Scientist: What surface does this minibinder cover?

Colleague: A patch of helices, loops and strand residues on the lactose/cellobiose-specific IIB subunit of an Anaerococcus phosphotransferase system (PTS).

Scientist: Here is the target sequence: MKVIVACANGAGTSLMMMNKIKQAFKELDYKGKLDISHCSLSEGKSTGRNADVIFCAINFTKDFDALKSKGVEIIGMKNILSKDEAIEKIKEHNLLEK

And the 78-residue starting binder: GKSKFEQAAEEILKVTAKVSPKLLRIMKKALKQAKKVAKSPRQALRLALGFLNESPGVFKKHPKLYRKLKRILRRYLQ

A model of the two together, with the target as the first chain:
Amino acid sequence: MKVIVACANGAGTSLMMMNKIKQAFKELDYKGKLDISHCSLSEGKSTGRNADVIFCAINFTKDFDALKSKGVEIIGMKNILSKDEAIEKIKEHNLLEK
Amino acid sequence: GKSKFEQAAEEILKVTAKVSPKLLRIMKKALKQAKKVAKSPRQALRLALGFLNESPGVFKKHPKLYRKLKRILRRYLQ
Repeated sequence: MKVIVACANGAGTSLMMMNKIKQAFKELDYKGKLDISHCSLSEGKSTGRNADVIFCAINFTKDFDALKSKGVEIIGMKNILSKDEAIEKIKEHNLLEK
Repeated sequence: GKSKFEQAAEEILKVTAKVSPKLLRIMKKALKQAKKVAKSPRQALRLALGFLNESPGVFKKHPKLYRKLKRILRRYLQ
């Protein structure tokens, strides 16, 4: 499964957010191959059609509407550093089955 | 001595504690992660401000606190 984590500042906050999402997949004992990366919103929009899933702050989910129409799962988080919220989103979107 | 990040973190936690125990826990975690990831006190300050900018909904019920926390971080980044 290819996952992109996108924030307005691709270098810093997306890394922190990605680290929490990685911890969530590990806690859930994800059995598949996780290809996860972090980037800016701009990079996420330009490269995101090759991803299965994009995580971002909930206030930016509309930035990815074009990709959503192409089948990319767009997941917004209210607290980008909450492992518990990441766990809930992974379950809600059935990502463990990918 | 204390780094600029440690000074800012103390001020942030003091102000947040007066308003919400839930937000205090959230800010403690965010500051800890910023310190863990950062390669310098200045980068840690930028990461903490980044968290606030990317999680405005967390502070929806406390807009004055939200603005004050960002103001503290910006002051230390000057």

How are changes judged?

Colleague: Each round is compared with the incumbent, the best design so far. Structures and binding effects alike are computed from a model's assessment of the interface, not measured.

Scientist: Binder Ser55, in a loop, hydrogen-bonds to the backbone of target Ile80. Is S55N likely to hurt the interaction?

Colleague: Yes, it is predicted to, so the starting design stays. The variant has no reliably modelled pose. Perhaps the longer asparagine cannot fit where serine reaches the backbone.

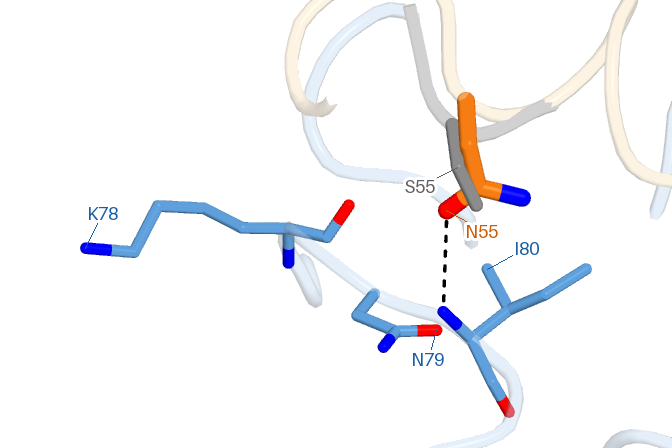
S55N near target Lys78, Asn79 and Ile80, with the old side chain gray, the new one orange and target residues blue. These views use one predicted model apiece and draw its polar contacts as dashes; some don't hold up in repeat predictions, and the text doesn't count them.

Scientist: Phe51, on binder helix 3, rests against target Leu81. Would F51Y be a gain or a loss?

Colleague: A predicted gain, making it the incumbent. Tyr51 keeps that contact, adds target Asn79 and Ile80, and hydrogen-bonds to Asn79. The hydroxyl probably supplies a polar anchor while the ring preserves the packing.

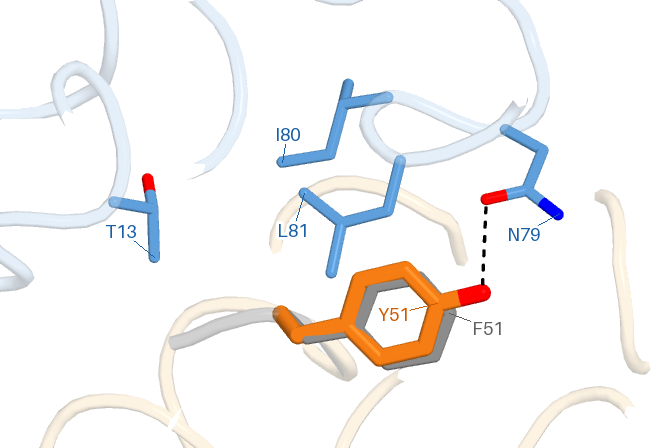
F51Y with target Thr13, Asn79, Ile80 and Leu81.

Scientist: Leu47, on the same helix, touches target Gly12 and Met16. What does L47F do to affinity?

Colleague: It lowers predicted affinity, so leucine stays. Phe47 still meets Gly12 but loses Met16, suggesting that the large, rigid ring fits this spot poorly.

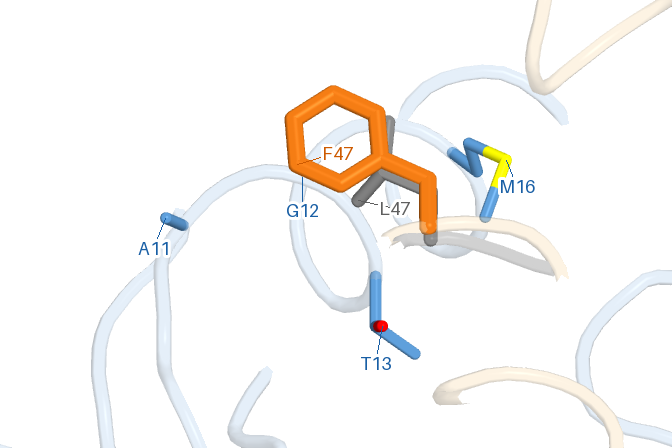
L47F with target Ala11, Gly12, Thr13 and Met16.

Scientist: Binder Tyr51 contacts target Asn79, Ile80 and Leu81. Its helix neighbor Glu54 lies against target Cys7 and Ala8, hydrogen-bonding to the Ala8 backbone. Do Y51L and E54F together leave binding unchanged?

Colleague: No, predicted binding falls sharply, and neither is kept. No dependable pose emerges. Both replacements remove hydrogen-bonding groups, a plausible cause, but their effects cannot be separated.

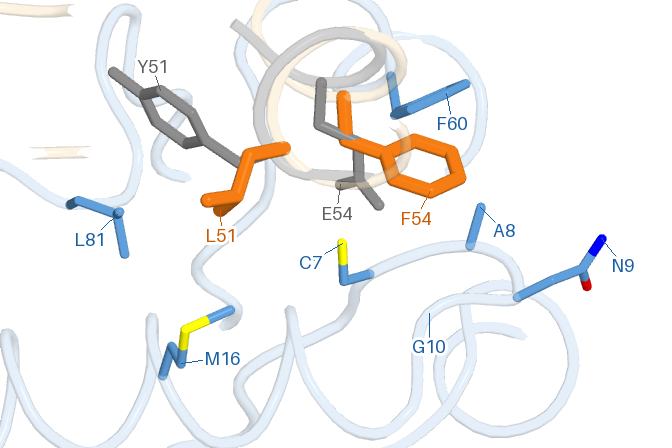
Y51L and E54F with target residues including Cys7, Ala8, Phe60 and Leu81.

Scientist: Ile26, on binder helix 2, only grazes target Asn79. What would you anticipate from I26A?

Colleague: A large predicted decline, so the incumbent stands. Ala26 grazes Asn79 too, so the contacts don't explain it. Isoleucine may support the binder's own fold.

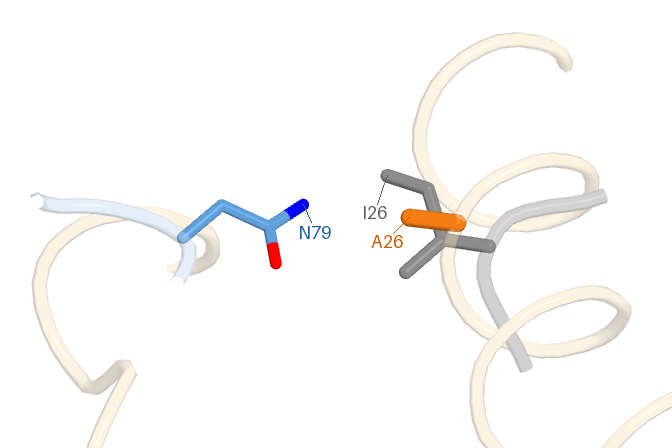
I26A with target Asn79.

Scientist: Ala34, on that helix, brushes target Met16, much as Ile26 brushes target Asn79. Is I26M with A34S likely to hurt?

Colleague: Yes, the pair is predicted to weaken binding and is dropped. Both faint contacts persist. Either change might disturb packing within the binder.

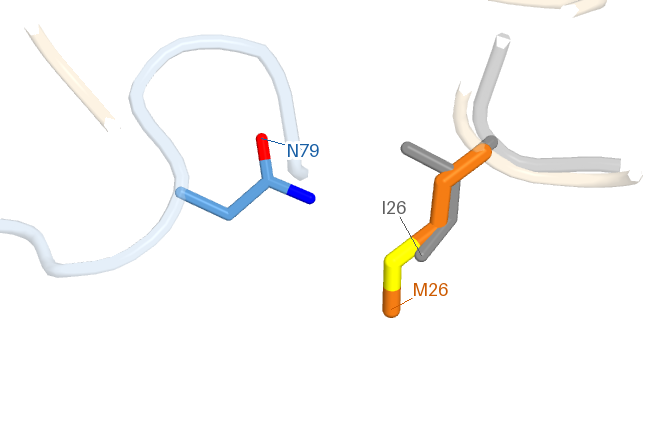
I26M with target Asn79.

Scientist: Gln33, also on binder helix 2, lies against target Met16 and Lys20. Would Q33R be a gain or a loss?

Colleague: A computed loss, so glutamine stays. Arg33 keeps Met16 but no longer touches Lys20, plausibly because the two positive charges repel.

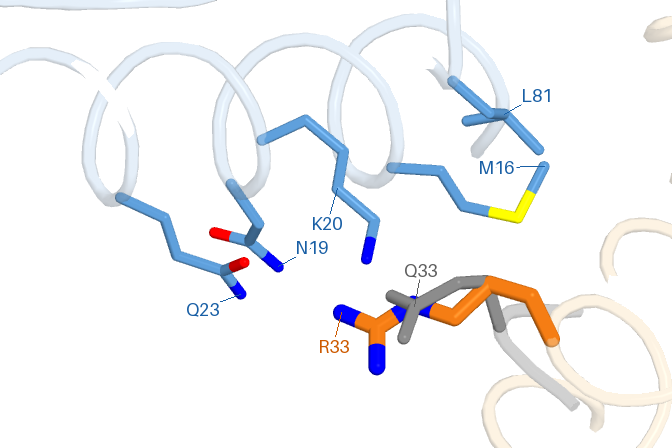
Q33R with target residues including Met16, Asn19 and Lys20.

Scientist: Binder Ala30, on helix 2, just reaches target Leu81, and binder Pro56, in a loop, skims target Asn59. What do A30V and P56I together do to affinity?

Colleague: They lower it in the prediction, and the pair is set aside. Both contacts remain marginal, offering no explanation, and this round alone cannot assign blame.

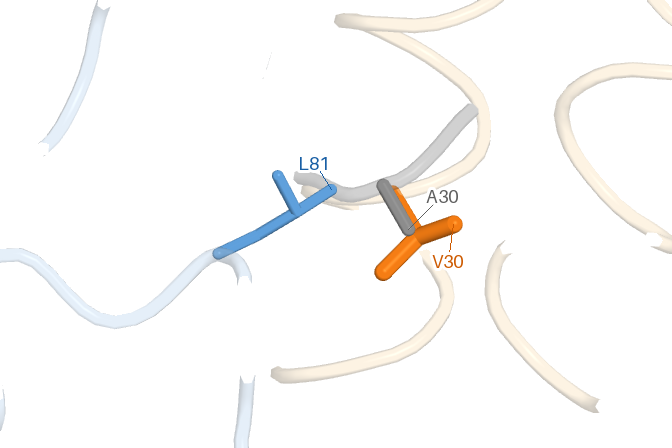
A30V with target Leu81.

Scientist: Back to binder Leu47, against target Gly12 and Met16. Does L47H leave binding unchanged?

Colleague: Yes, predicted binding is about the same, so the incumbent keeps leucine. His47 holds both contacts, and binder Glu54 picks up target Ala57. Histidine, smaller than phenylalanine and often neutral, seems to fit adequately.

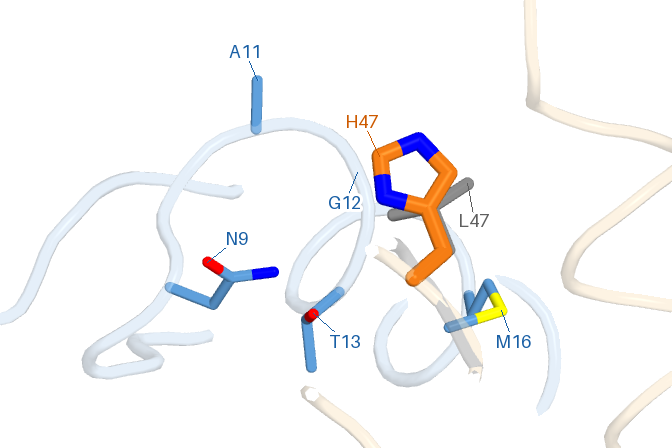
L47H with target residues including Gly12, Thr13 and Met16.

Scientist: What would you anticipate from A30V alone, given binder Ala30's glancing contact with target Leu81?

Colleague: A predicted improvement, and it joins F51Y in the incumbent. Val30 now sits against Leu81, its extra methyl groups probably filling a hydrophobic gap. That points to P56I as the liability in the earlier pair, at least alongside valine. Proline may help shape that loop.

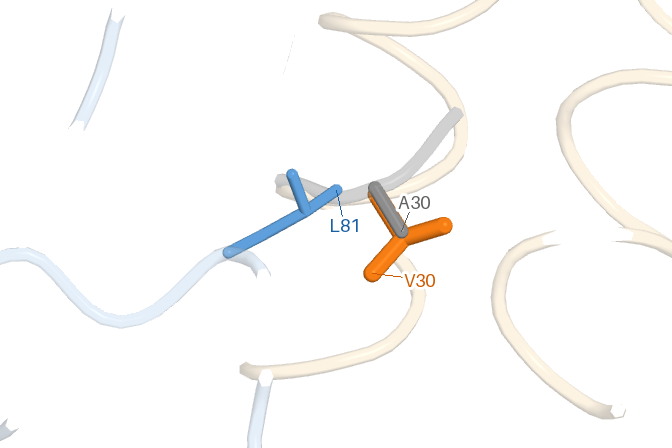
A30V with target Leu81.

Scientist: Binder Ala34 has only light contact with target Met16. Is A34R likely to hurt?

Colleague: Yes, severely, according to the prediction, so alanine stays. The binder cannot be placed with confidence. A long, charged arginine may find no room beside the nonpolar methionine.

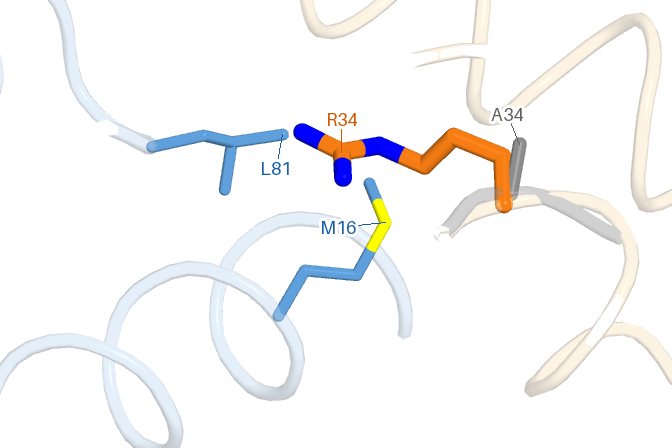
A34R laid onto the earlier design's pose, with target Met16 and Leu81.

Scientist: Would L47K be a gain or a loss, replacing the leucine that covers target Gly12 and Met16?

Colleague: A large predicted loss, and it is discarded. Lys47 touches Met16 and hydrogen-bonds to the target backbone at Ala11 and Gly12. Binder Glu54 trades target Asn9 for Thr13 and Phe60, while binder Gln33 loses target Lys20. The new bonds probably cannot repay the cost of partly burying a charge and shifting other contacts.

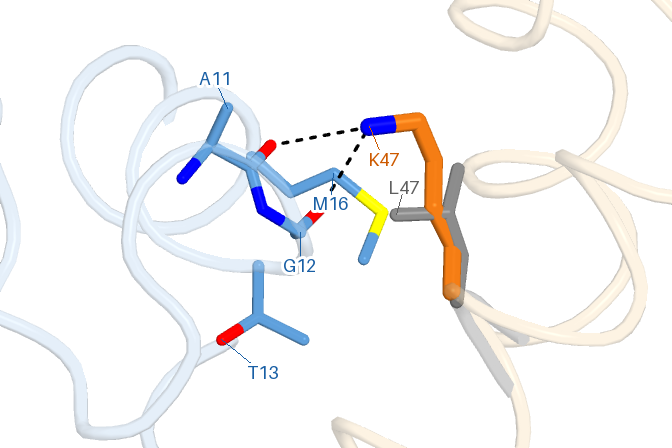
L47K with target Ala11, Gly12, Thr13 and Met16.

Scientist: Pro63, on binder helix 4, has no consistent contact with the target. What does P63I do to affinity?

Colleague: Nothing meaningful; predicted affinity holds steady, and proline stays. Ile63 finds no lasting partner either, which probably explains the indifference.

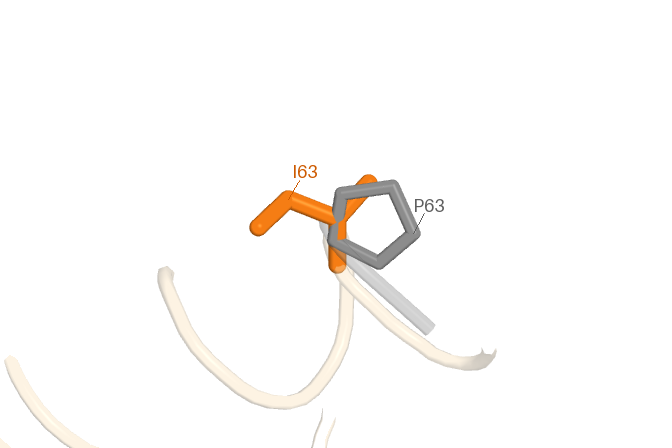
P63I, with no target residue close enough to be drawn.

Scientist: Binder Tyr51 hydrogen-bonds to target Asn79 and also touches Ile80 and Leu81. Does Y51F leave binding unchanged?

Colleague: No, modelled binding goes down, so tyrosine is retained. Phe51 touches Asn79 and Leu81 but loses the hydrogen bond and Ile80, and binder Gln33 loses target Lys20. This again suggests that the hydroxyl matters.

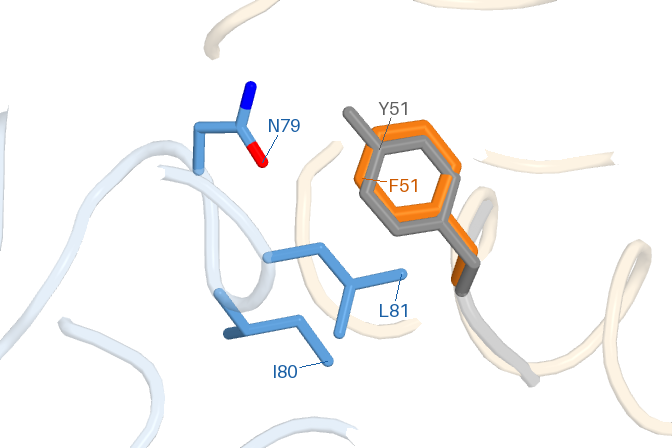
Y51F with target Asn79, Ile80 and Leu81.

Scientist: Binder Lys29, on helix 2, and Lys60, in a loop, both lack stable target contacts. What would you anticipate from K29E with K60E?

Colleague: An improvement in predicted binding, and both enter the incumbent. Glu29 lies against target Lys20 and forms a salt bridge with it, while Glu60 bridges to target Lys78. Reversing the charges probably turns repulsion into attraction, though neither change can be credited alone.

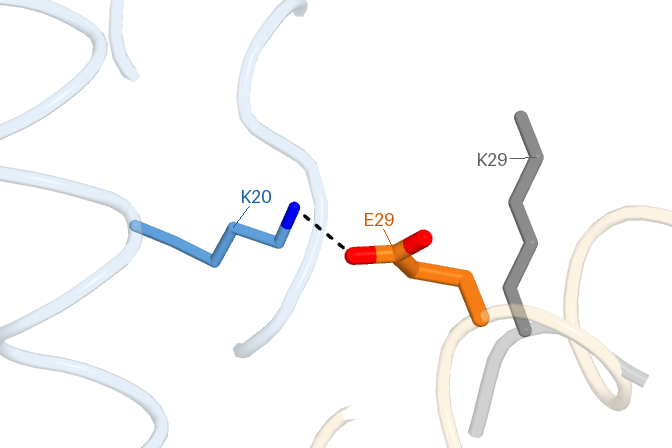
K29E with target Lys20.

Scientist: Binder Gln33 meets target Met16 and Lys20, and binder Leu47 meets target Gly12 and Met16. Is Q33K with L47M likely to hurt?

Colleague: Yes, the predicted loss is large, and neither is kept. Met47 preserves both contacts, but Lys33 puts a positive charge near Lys20, and binder Ser55 loses a hydrogen bond to the backbone of target Lys78. Repulsion would fit the Q33R result, although methionine may contribute too.

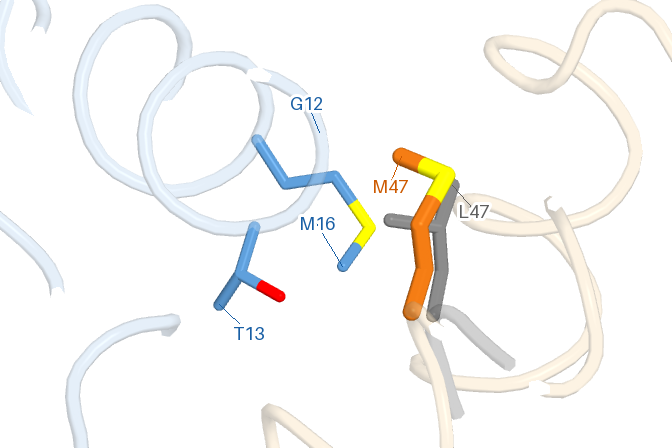
L47M with target Gly12, Thr13 and Met16.

Scientist: Which design ranks best overall?

Colleague: The one carrying K29E, A30V, F51Y and K60E. It is predicted to bind far better than the start, with a confidently modelled interface. Its sequence is: GKSKFEQAAEEILKVTAKVSPKLLRIMKEVLKQAKKVAKSPRQALRLALGYLNESPGVFEKHPKLYRKLKRILRRYLQ

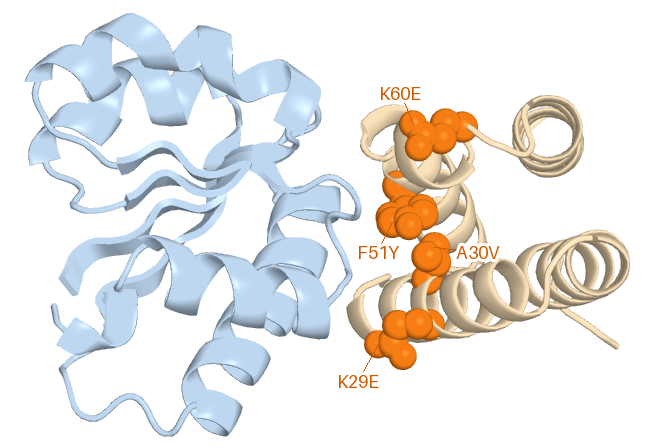
The final complex, with the target pale blue, the binder pale orange and side chains that differ from the start as orange spheres.

Scientist: So what does this target want from a binder?

Colleague: The predictions favor nonpolar packing supported by well-placed polar groups. On the target's helix, binder Val37 covers Leu15 and Met16, while binder Leu47 covers Gly12 and Met16, with histidine tolerated in its place. Neutral binder Gln33 spans target Met16 and Lys20.

Along the target loop from Lys78 to Leu81, they favor valine at binder position 30, tyrosine at 51 for its ring and hydroxyl, and a small serine at 55 to bond with the backbone. Binder Val58 adds contact with target Asn79. Elsewhere, binder Glu54 bonds to the backbone of target Ala8, and glutamates at 29 and 60, favored as a pair, meet target Lys20 and Lys78.

They disfavor positive charge at binder positions 33, 34 and 47, phenylalanine at 47, and replacing Tyr51 and Glu54 together with nonpolar residues. They also favor keeping binder Ile26, Ala34 and probably Pro56, even though these hardly touch the target.